Designing a minibinder for a KilA-N domain-containing protein

This site on a KilA-N domain-containing protein from Alteromonadales sets aromatic and aliphatic side chains among charged ones, most of them acidic. A binder must cover the oily surface without stranding those charges away from water or a partner.

Target sequence: MTKEITLKINGTEKTFQSTKDGYFCLDEIWEDFDLKASQHPTEWLAETGNRPVESGDVFDLSEFDCGIWATKKLALMYAGWVDVEFFMTVIDAFEALAHGDTEKASQLAVNHT

Starting helical minibinder, 66 residues: SMSLRALITRAKPAIFGGEPRRLRTIARAIRRIADRGLDPETSPATNRRLADKLDRLADAIERAQQ

Folding the sequences together gives this model.
Amino acid sequence: MTKEITLKINGTEKTFQSTKDGYFCLDEIWEDFDLKASQHPTEWLAETGNRPVESGDVFDLSEFDCGIWATKKLALMYAGWVDVEFFMTVIDAFEALAHGDTEKASQLAVNHT
Amino acid sequence: SMSLRALITRAKPAIFGGEPRRLRTIARAIRRIADRGLDPETSPATNRRLADKLDRLADAIERAQQ
Repeated sequence: MTKEITLKINGTEKTFQSTKDGYFCLDEIWEDFDLKASQHPTEWLAETGNRPVESGDVFDLSEFDCGIWATKKLALMYAGWVDVEFFMTVIDAFEALAHGDTEKASQLAVNHT
Repeated sequence: SMSLRALITRAKPAIFGGEPRRLRTIARAIRRIADRGLDPETSPATNRRLADKLDRLADAIERAQQ
């Protein structure tokens, strides 16, 4: 089932579609927002020590020029790494989930599944 | 001395794992960056807001685990 995310980076809002398996292309996000080289998904993965790739939440296909692919949760964390204001909205959604407020978490465009 | 981006990256497993002590440790480090003016791209006020949100999340997780 395809999924959708809406990201707000540098004051600009854009919506992206997943594959049928629910993976989003981080290179597409990086290109569409015209982000800096220091904000490329490979820089983000290097800081994590490749743990998301090892867990199966991210597919690094850059050796084959296929880009870096991530689950919705990790695409949101990448965008939050890029833009701190967006990261704050992600934190608010997790706070709402901790209180059991799934309606508020959905309205903040974050999904824990 | 860790950058804000590195701290945000470390916050991810603490958020997903529900680890309030780690979130508070990260919040303290972010406040240190704000106090020392070490982040050229993010204002001290913004960094303090982020630290406050991490502490609030830690509080919520602790209450949920009681």

All structures and binding outcomes here are computed; none is measured. Each mutant is made from and compared with the baseline, the best design so far. Edited residues belong to the binder, and the residues they touch belong to the target.

1. Arg49, Lys53 and Arg56 form salt bridges with target Glu85, Asp92 and Glu95, respectively, while Ile61 grazes Ala98. Does Arg49Tyr/Lys53Arg/Arg56Tyr/Ile61Val favour binding or disfavour it? The prediction strongly disfavours it. No reliable complex emerges, plausibly because two acids lose their positive partners, though no edit is isolated.

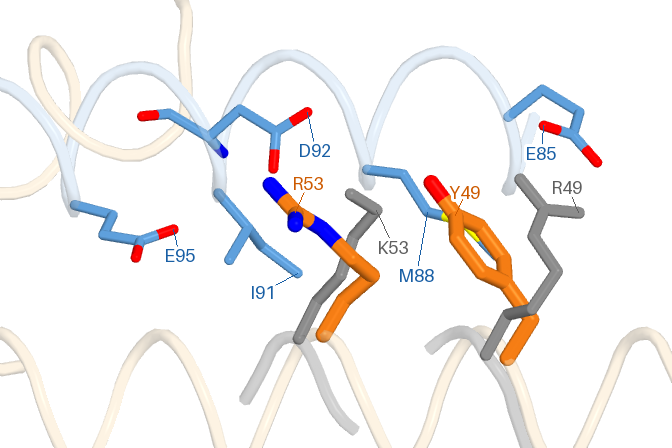
Lys53Arg and Arg49Tyr on the baseline pose, with old side chains gray, new ones orange, and target Glu85, Met88 and Asp92 among those in blue. Here and below, any dashes link polar atoms that lie close in one sampled model; the description keeps to bonds found in a majority of the models.

2. Leu57, in helix 3, rests against target Ile91, Phe94 and Glu95. What does Leu57Phe do to the strength of the complex? Weakens it, in the model. Phenylalanine keeps the same neighbours, so the contacts don't explain the loss; perhaps its ring fits less comfortably.

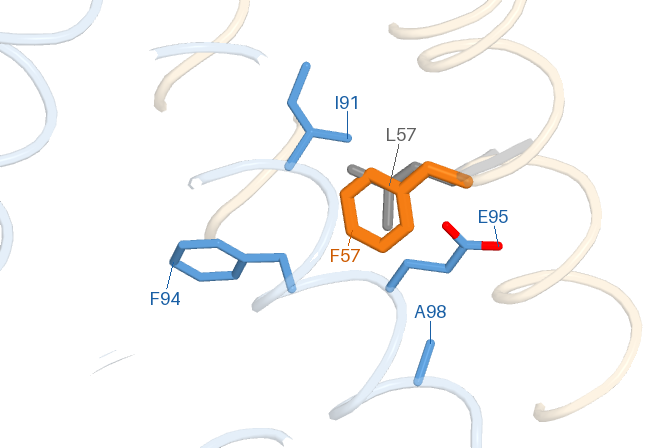
Leu57Phe beside target Ile91, Phe94 and Glu95.

3. If Leu57Arg replaced that same leucine against Ile91, Phe94 and Glu95, would binding suffer? Yes, predicted binding would suffer badly. The binder's placement becomes uncertain. Even with Glu95 nearby, holding a charge against nonpolar side chains probably costs too much.

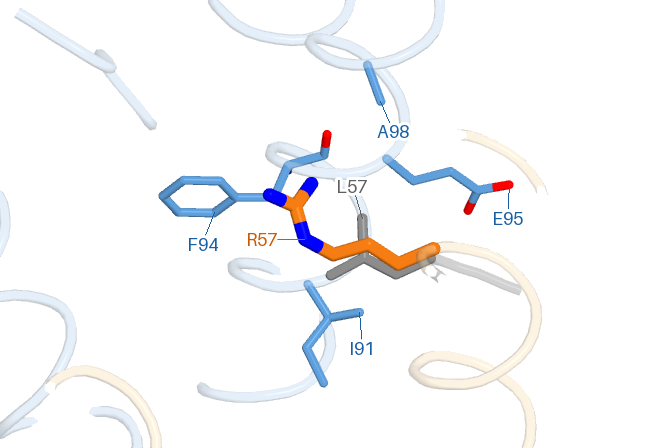
Leu57Arg on the baseline pose, near target Ile91, Phe94 and Glu95.

4. Ala6, in helix 1, just brushes target Glu47. Should we expect Ala6Lys to leave binding intact, or change it? Leave it about intact, by prediction. The lysine finds no lasting partner and presumably stays in water, so a nearby acid does not guarantee a salt bridge. The edit is not kept.

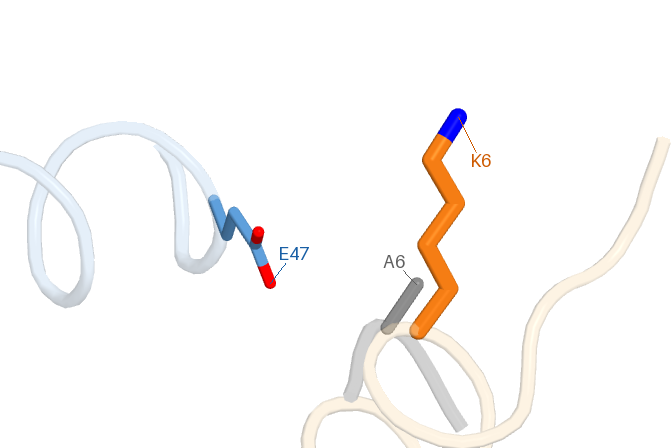
Ala6Lys near target Glu47.

5. Leu54 and Leu57 both meet target Ile91, while Ala6 and Ala64 skim Glu47 and Ala98. Does Ala6Gln/Leu54Val/Leu57Ile/Ala64Arg favour binding or disfavour it? It heavily disfavours computed binding, leaving no trustworthy arrangement. Isoleucine branches nearer the backbone than leucine and may suit position 57 poorly, but the other edits could contribute.

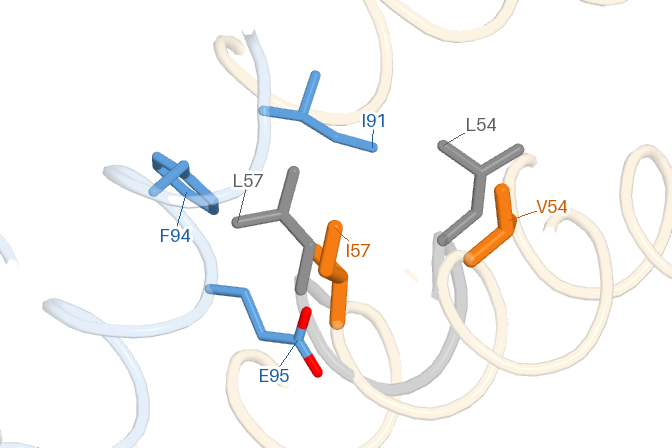
Leu57Ile and Leu54Val with target Ile91, Phe94 and Glu95.

6. In helix 3, Leu50 lies against target Phe87 and Met88, and Leu57 against Ile91, Phe94 and Glu95. What does Leu50Met/Leu57Val do to the complex? It is predicted to weaken it greatly. The new contacts are uncertain, but both replacements are nonpolar, suggesting that shape matters as well as oiliness.

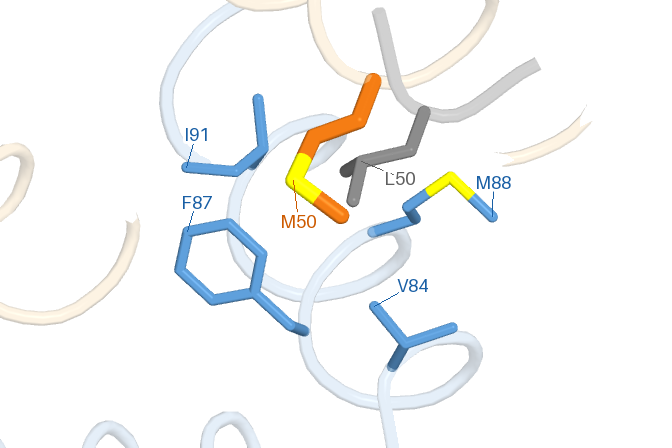
Leu50Met among target Val84, Phe87, Met88 and Ile91.

7. Arg5, in helix 1, leans on target Trp81. If Arg5Leu were made, would binding suffer? Yes, severely, in the model, which finds no convincing pose. Arginine can lay its long chain and flat, charged tip along an aromatic ring, an interaction that leucine probably cannot reproduce.

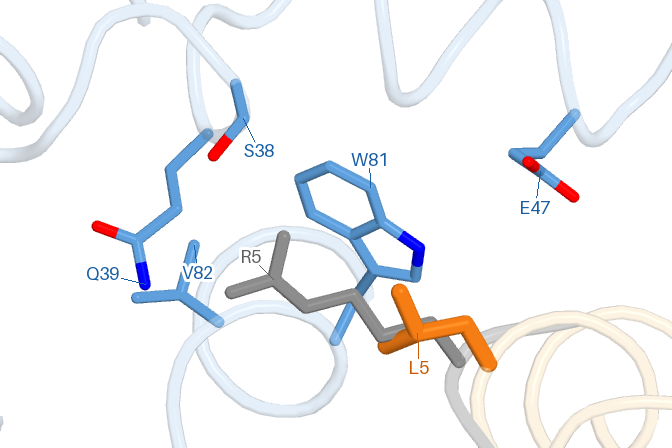
Arg5Leu near target Ser38, Glu47 and Trp81.

8. Thr9, a turn further along, touches target Thr48. Should we expect Thr9Ile to leave binding intact, or change it? Change it for the better, the prediction says. Isoleucine keeps Thr48 and adds Trp44, Glu47 and Trp81, likely because a larger, nonpolar side chain covers this aromatic patch more fully. This mutant becomes the baseline.

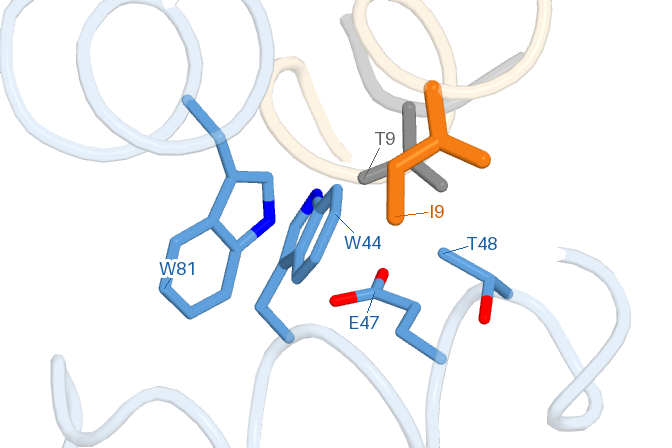
Thr9Ile with target Trp44, Glu47, Thr48 and Trp81.

9. Arg49 pairs with target Glu85 and touches Met88; Leu57 meets Ile91, Phe94 and Glu95. Does Arg49Ile/Leu57Val favour binding or disfavour it? It sharply disfavours predicted binding, and the pose is unresolved. Isoleucine cannot form the salt bridge and valine has less reach than leucine; either could be responsible.

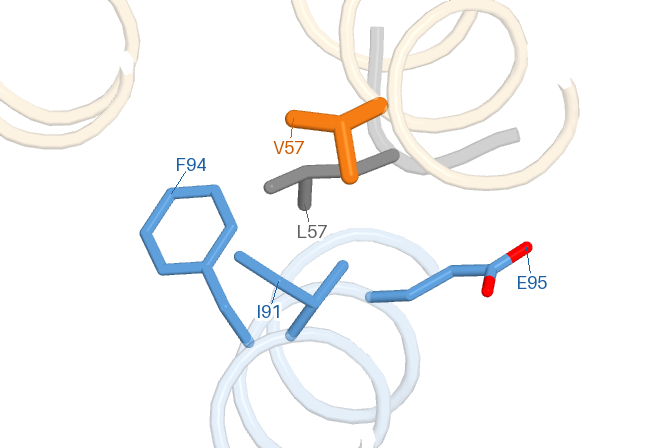
Leu57Val beside target Ile91, Phe94 and Glu95.

10. Thr46, in helix 3, lightly contacts target Val84, Glu85 and Met88. What does Thr46Val do to the strength of the complex? Nothing notable is predicted. Valine's contacts are just as faint, so swapping hydroxyl for methyl probably buries little extra surface. The baseline stays.

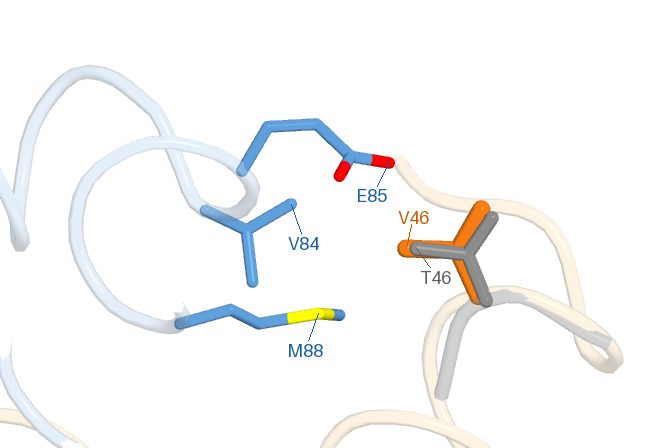
Thr46Val near target Val84, Glu85 and Met88.

11. In helix 1, Leu4 grazes target Val84, and Phe16 meets Lys73, Met77 and Phe94; Lys53 and Arg56 pair with Asp92 and Glu95. If Leu4Met/Phe16Tyr/Lys53Arg/Arg56Ile were made, would binding suffer? Yes, modelled binding would suffer. Tyr16 and Arg53 keep the old partners, Met4 has no stable one, and binder Ala11 gains Phe87. Ile56 still touches Glu95 but loses the salt bridge, one plausible cause.

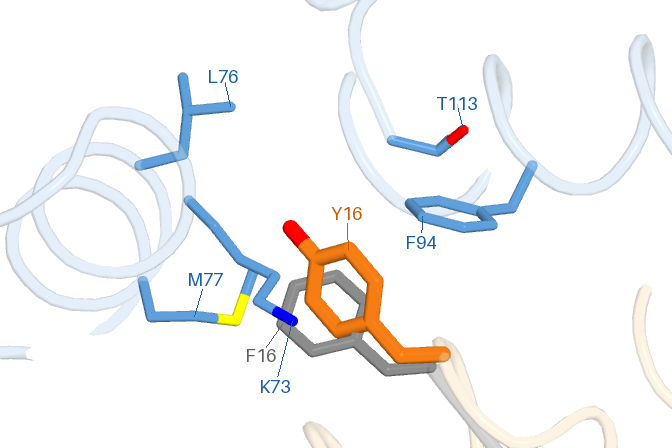
Phe16Tyr with target Lys73, Met77 and Phe94.

12. Arg56 pairs with target Glu95, and Ala60 sits against His99. Should we expect Arg56Tyr/Ala60Val to leave binding intact, or change it? The computed change is for the worse. Tyr56 touches Glu95 and hydrogen-bonds to His99, while Val60 meets Ala98 and His99. These gains apparently cannot repay the lost salt bridge and binder Lys53's lost packing against Asp92.

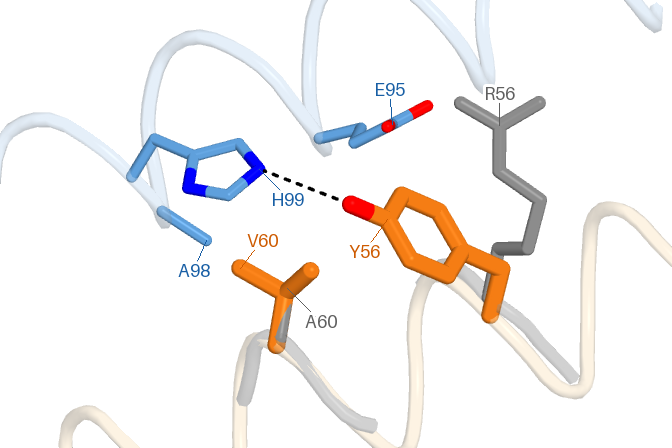
Ala60Val and Arg56Tyr with target Glu95, Ala98 and His99.

13. Ile8 and Leu50 share target Phe87, Arg49 pairs with Glu85, and Ala60 touches His99. Does Ile8Thr/Arg49Lys/Leu50Phe/Ala60Leu favour binding or disfavour it? The model strongly disfavours it and offers no dependable structure. Lysine preserves the charge, so polarity at position 8 or crowding at 50 or 60 seems the likelier cause.

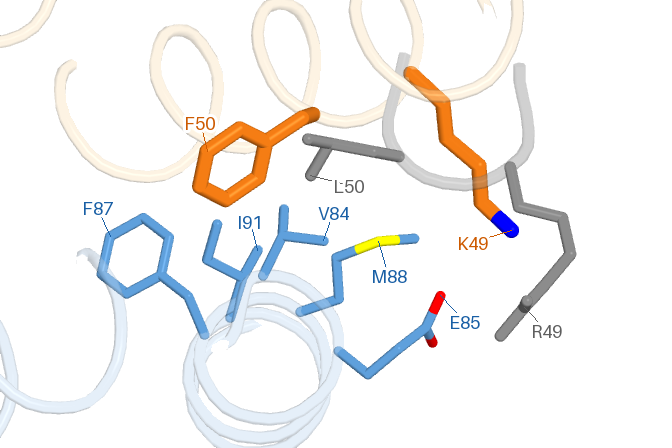
Leu50Phe and Arg49Lys near target Glu85, Phe87 and Met88.

14. Phe16 contacts target Lys73, Met77 and Phe94, while Lys53 bridges to Asp92, Leu54 meets Ile91 and Ala60 meets His99. What does Phe16Asn/Lys53Gln/Leu54Arg/Ala60Gly do to the complex? Its predicted strength falls steeply, with no clear placement. Lost nonpolar surface, a lost charge pair and a helix-loosening glycine could all contribute.

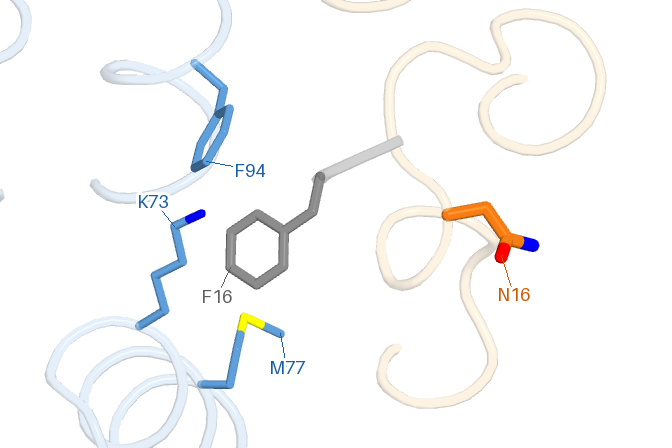
Phe16Asn on the baseline pose, near target Lys73, Met77 and Phe94.

15. Lys12 lies on target Leu74 and Met77, and Leu54 on Ile91. Loop residue Thr42 skims Val84, and Arg24, in helix 2, has no regular partner. If Lys12Thr/Arg24Lys/Thr42Val/Leu54Val were made, would binding suffer? No, predicted binding would actually improve. Val42 settles against Val84, Thr12 keeps Met77, and binder Phe16 picks up Leu74. Val54 only grazes Ile91, and Lys24 remains unengaged. Better loop packing or less charge beside nonpolar residues may explain the gain. All four edits enter the baseline.

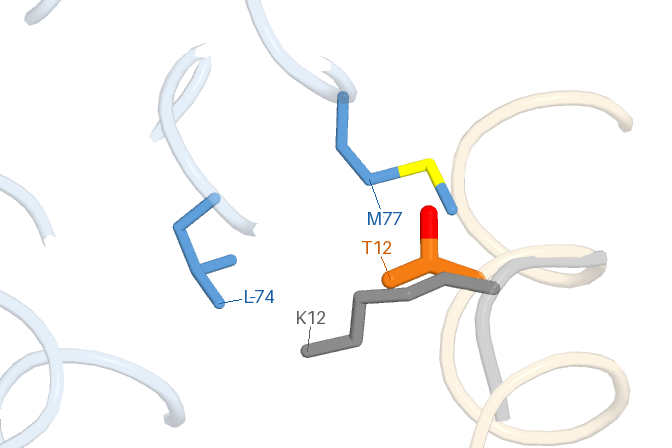
Lys12Thr beside target Leu74 and Met77.

16. Arg5 now hydrogen-bonds to the backbone of target Ser38 as well as touching Trp81; Leu50 meets Phe87 and Met88. Should we expect Arg5Met/Leu50Trp to leave binding intact, or change it? Change it much for the worse, by prediction, with no credible pose. Methionine cannot supply that hydrogen bond, and tryptophan may be too bulky.

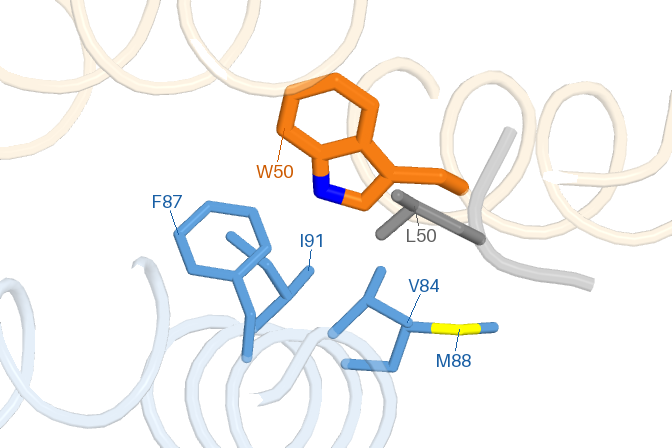
Leu50Trp among target Val84, Phe87, Met88 and Ile91.

17. Arg5 and Ile9 share target Trp81, Lys53 pairs with Asp92, and Leu57 meets Ile91, Phe94 and Glu95. Does Arg5Met/Ile9Val/Lys53Arg/Leu57Phe favour binding or disfavour it? Disfavours it, in the model. Met5 keeps Trp81 but loses the Ser38 bond, and Val9 loses Trp81. Arg53 adds Ile91, Phe57 keeps its neighbours, and binder Ala60 replaces Arg56 in packing against Glu95. Leu57Phe was unfavourable alone, and thinner coverage of Trp81 may add to the cost.

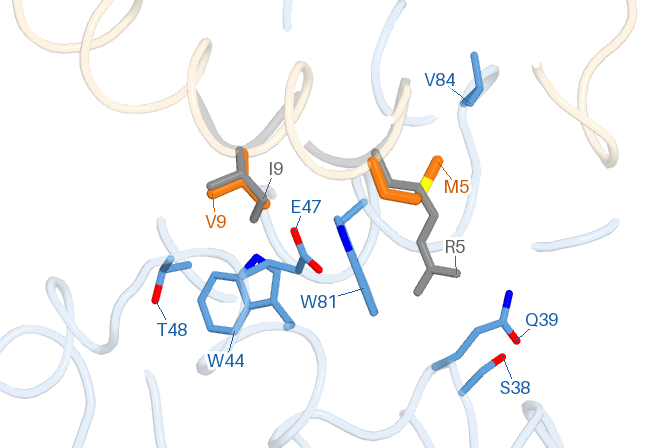
Ile9Val and Arg5Met near target Ser38, Glu47, Thr48 and Trp81.

18. Phe16 contacts target Lys73, Leu74, Met77 and Phe94, while Thr46 brushes Val84, Glu85 and Met88. What does Phe16Leu/Thr46Val do to the complex? It is predicted to strengthen it. Leu16 keeps all but Leu74, and Val46 remains marginal. Thr46Val alone was neutral on an earlier baseline, which points to Phe16Leu, although the contacts don't show why. Both edits are carried forward.

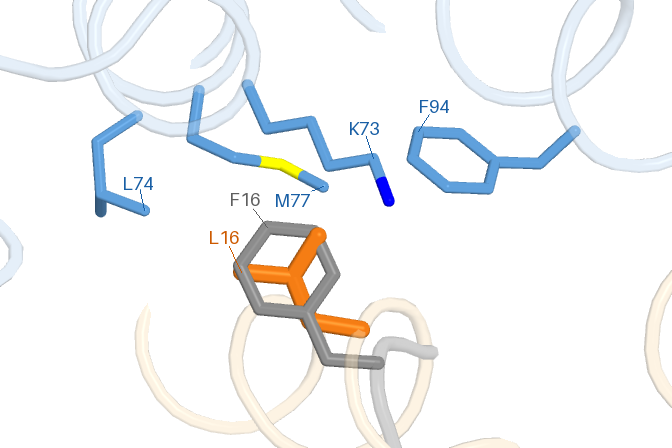
Phe16Leu with target Lys73, Leu74, Met77 and Phe94.

19. Ile8 and Ile15 share target Phe87, Ile15 and Leu57 share Phe94, and Arg49 pairs with Glu85. If Ile8His/Ile15Val/Arg49Asp/Leu57Phe were made, would binding suffer? Yes, computed binding would suffer greatly, and the binder cannot be placed reliably. Aspartate probably repels Glu85, while the other edits may disturb nonpolar packing.

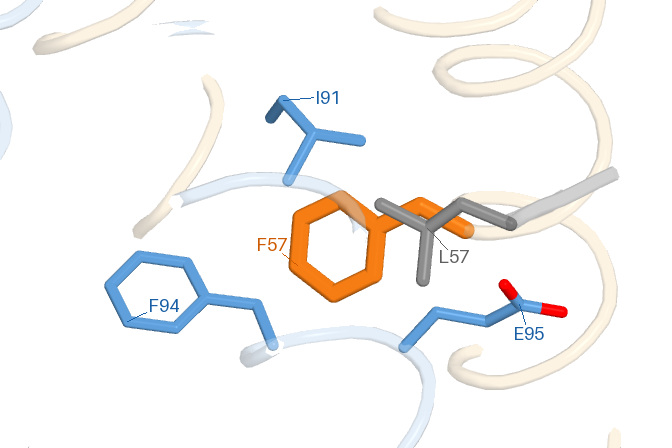
Leu57Phe near target Ile91, Phe94 and Glu95.

The best design is mutant 18, which carries Thr9Ile/Lys12Thr/Phe16Leu/Arg24Lys/Thr42Val/Thr46Val/Leu54Val. It is predicted to bind far better than the starting design, with a confidently modelled interface.

Final sequence: SMSLRALIIRATPAILGGEPRRLKTIARAIRRIADRGLDPEVSPAVNRRLADKVDRLADAIERAQQ

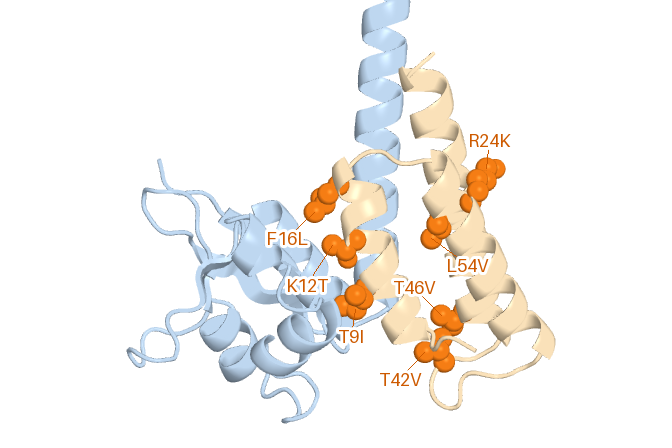
The final complex, with the target pale blue, the binder pale orange and side chains changed from the start as orange spheres.

The predictions favour an aliphatic face on helix 1. Binder Ile8, Ile9, Ile15 and Leu16 together cover target Met77, Trp81, Phe87 and Phe94, with Ile9 the one gain shown by a single edit. Binder Arg5 suits target Trp81 and the Ser38 backbone. Binder Thr12 and Val42 fit against target Met77 and Val84, though their benefit is seen only within a group of edits.

On helix 3, the predictions favour leucines at 50 and 57, against target Phe87, Met88, Ile91 and Phe94, and positive side chains at 49, 53 and 56, opposite target Glu85, Asp92 and Glu95. They argue against arginine or phenylalanine at 57 and leucine at 5. Less directly, the combined edits warn against large rings at 50, polar residues at 8 and trading salt bridges for extra packing.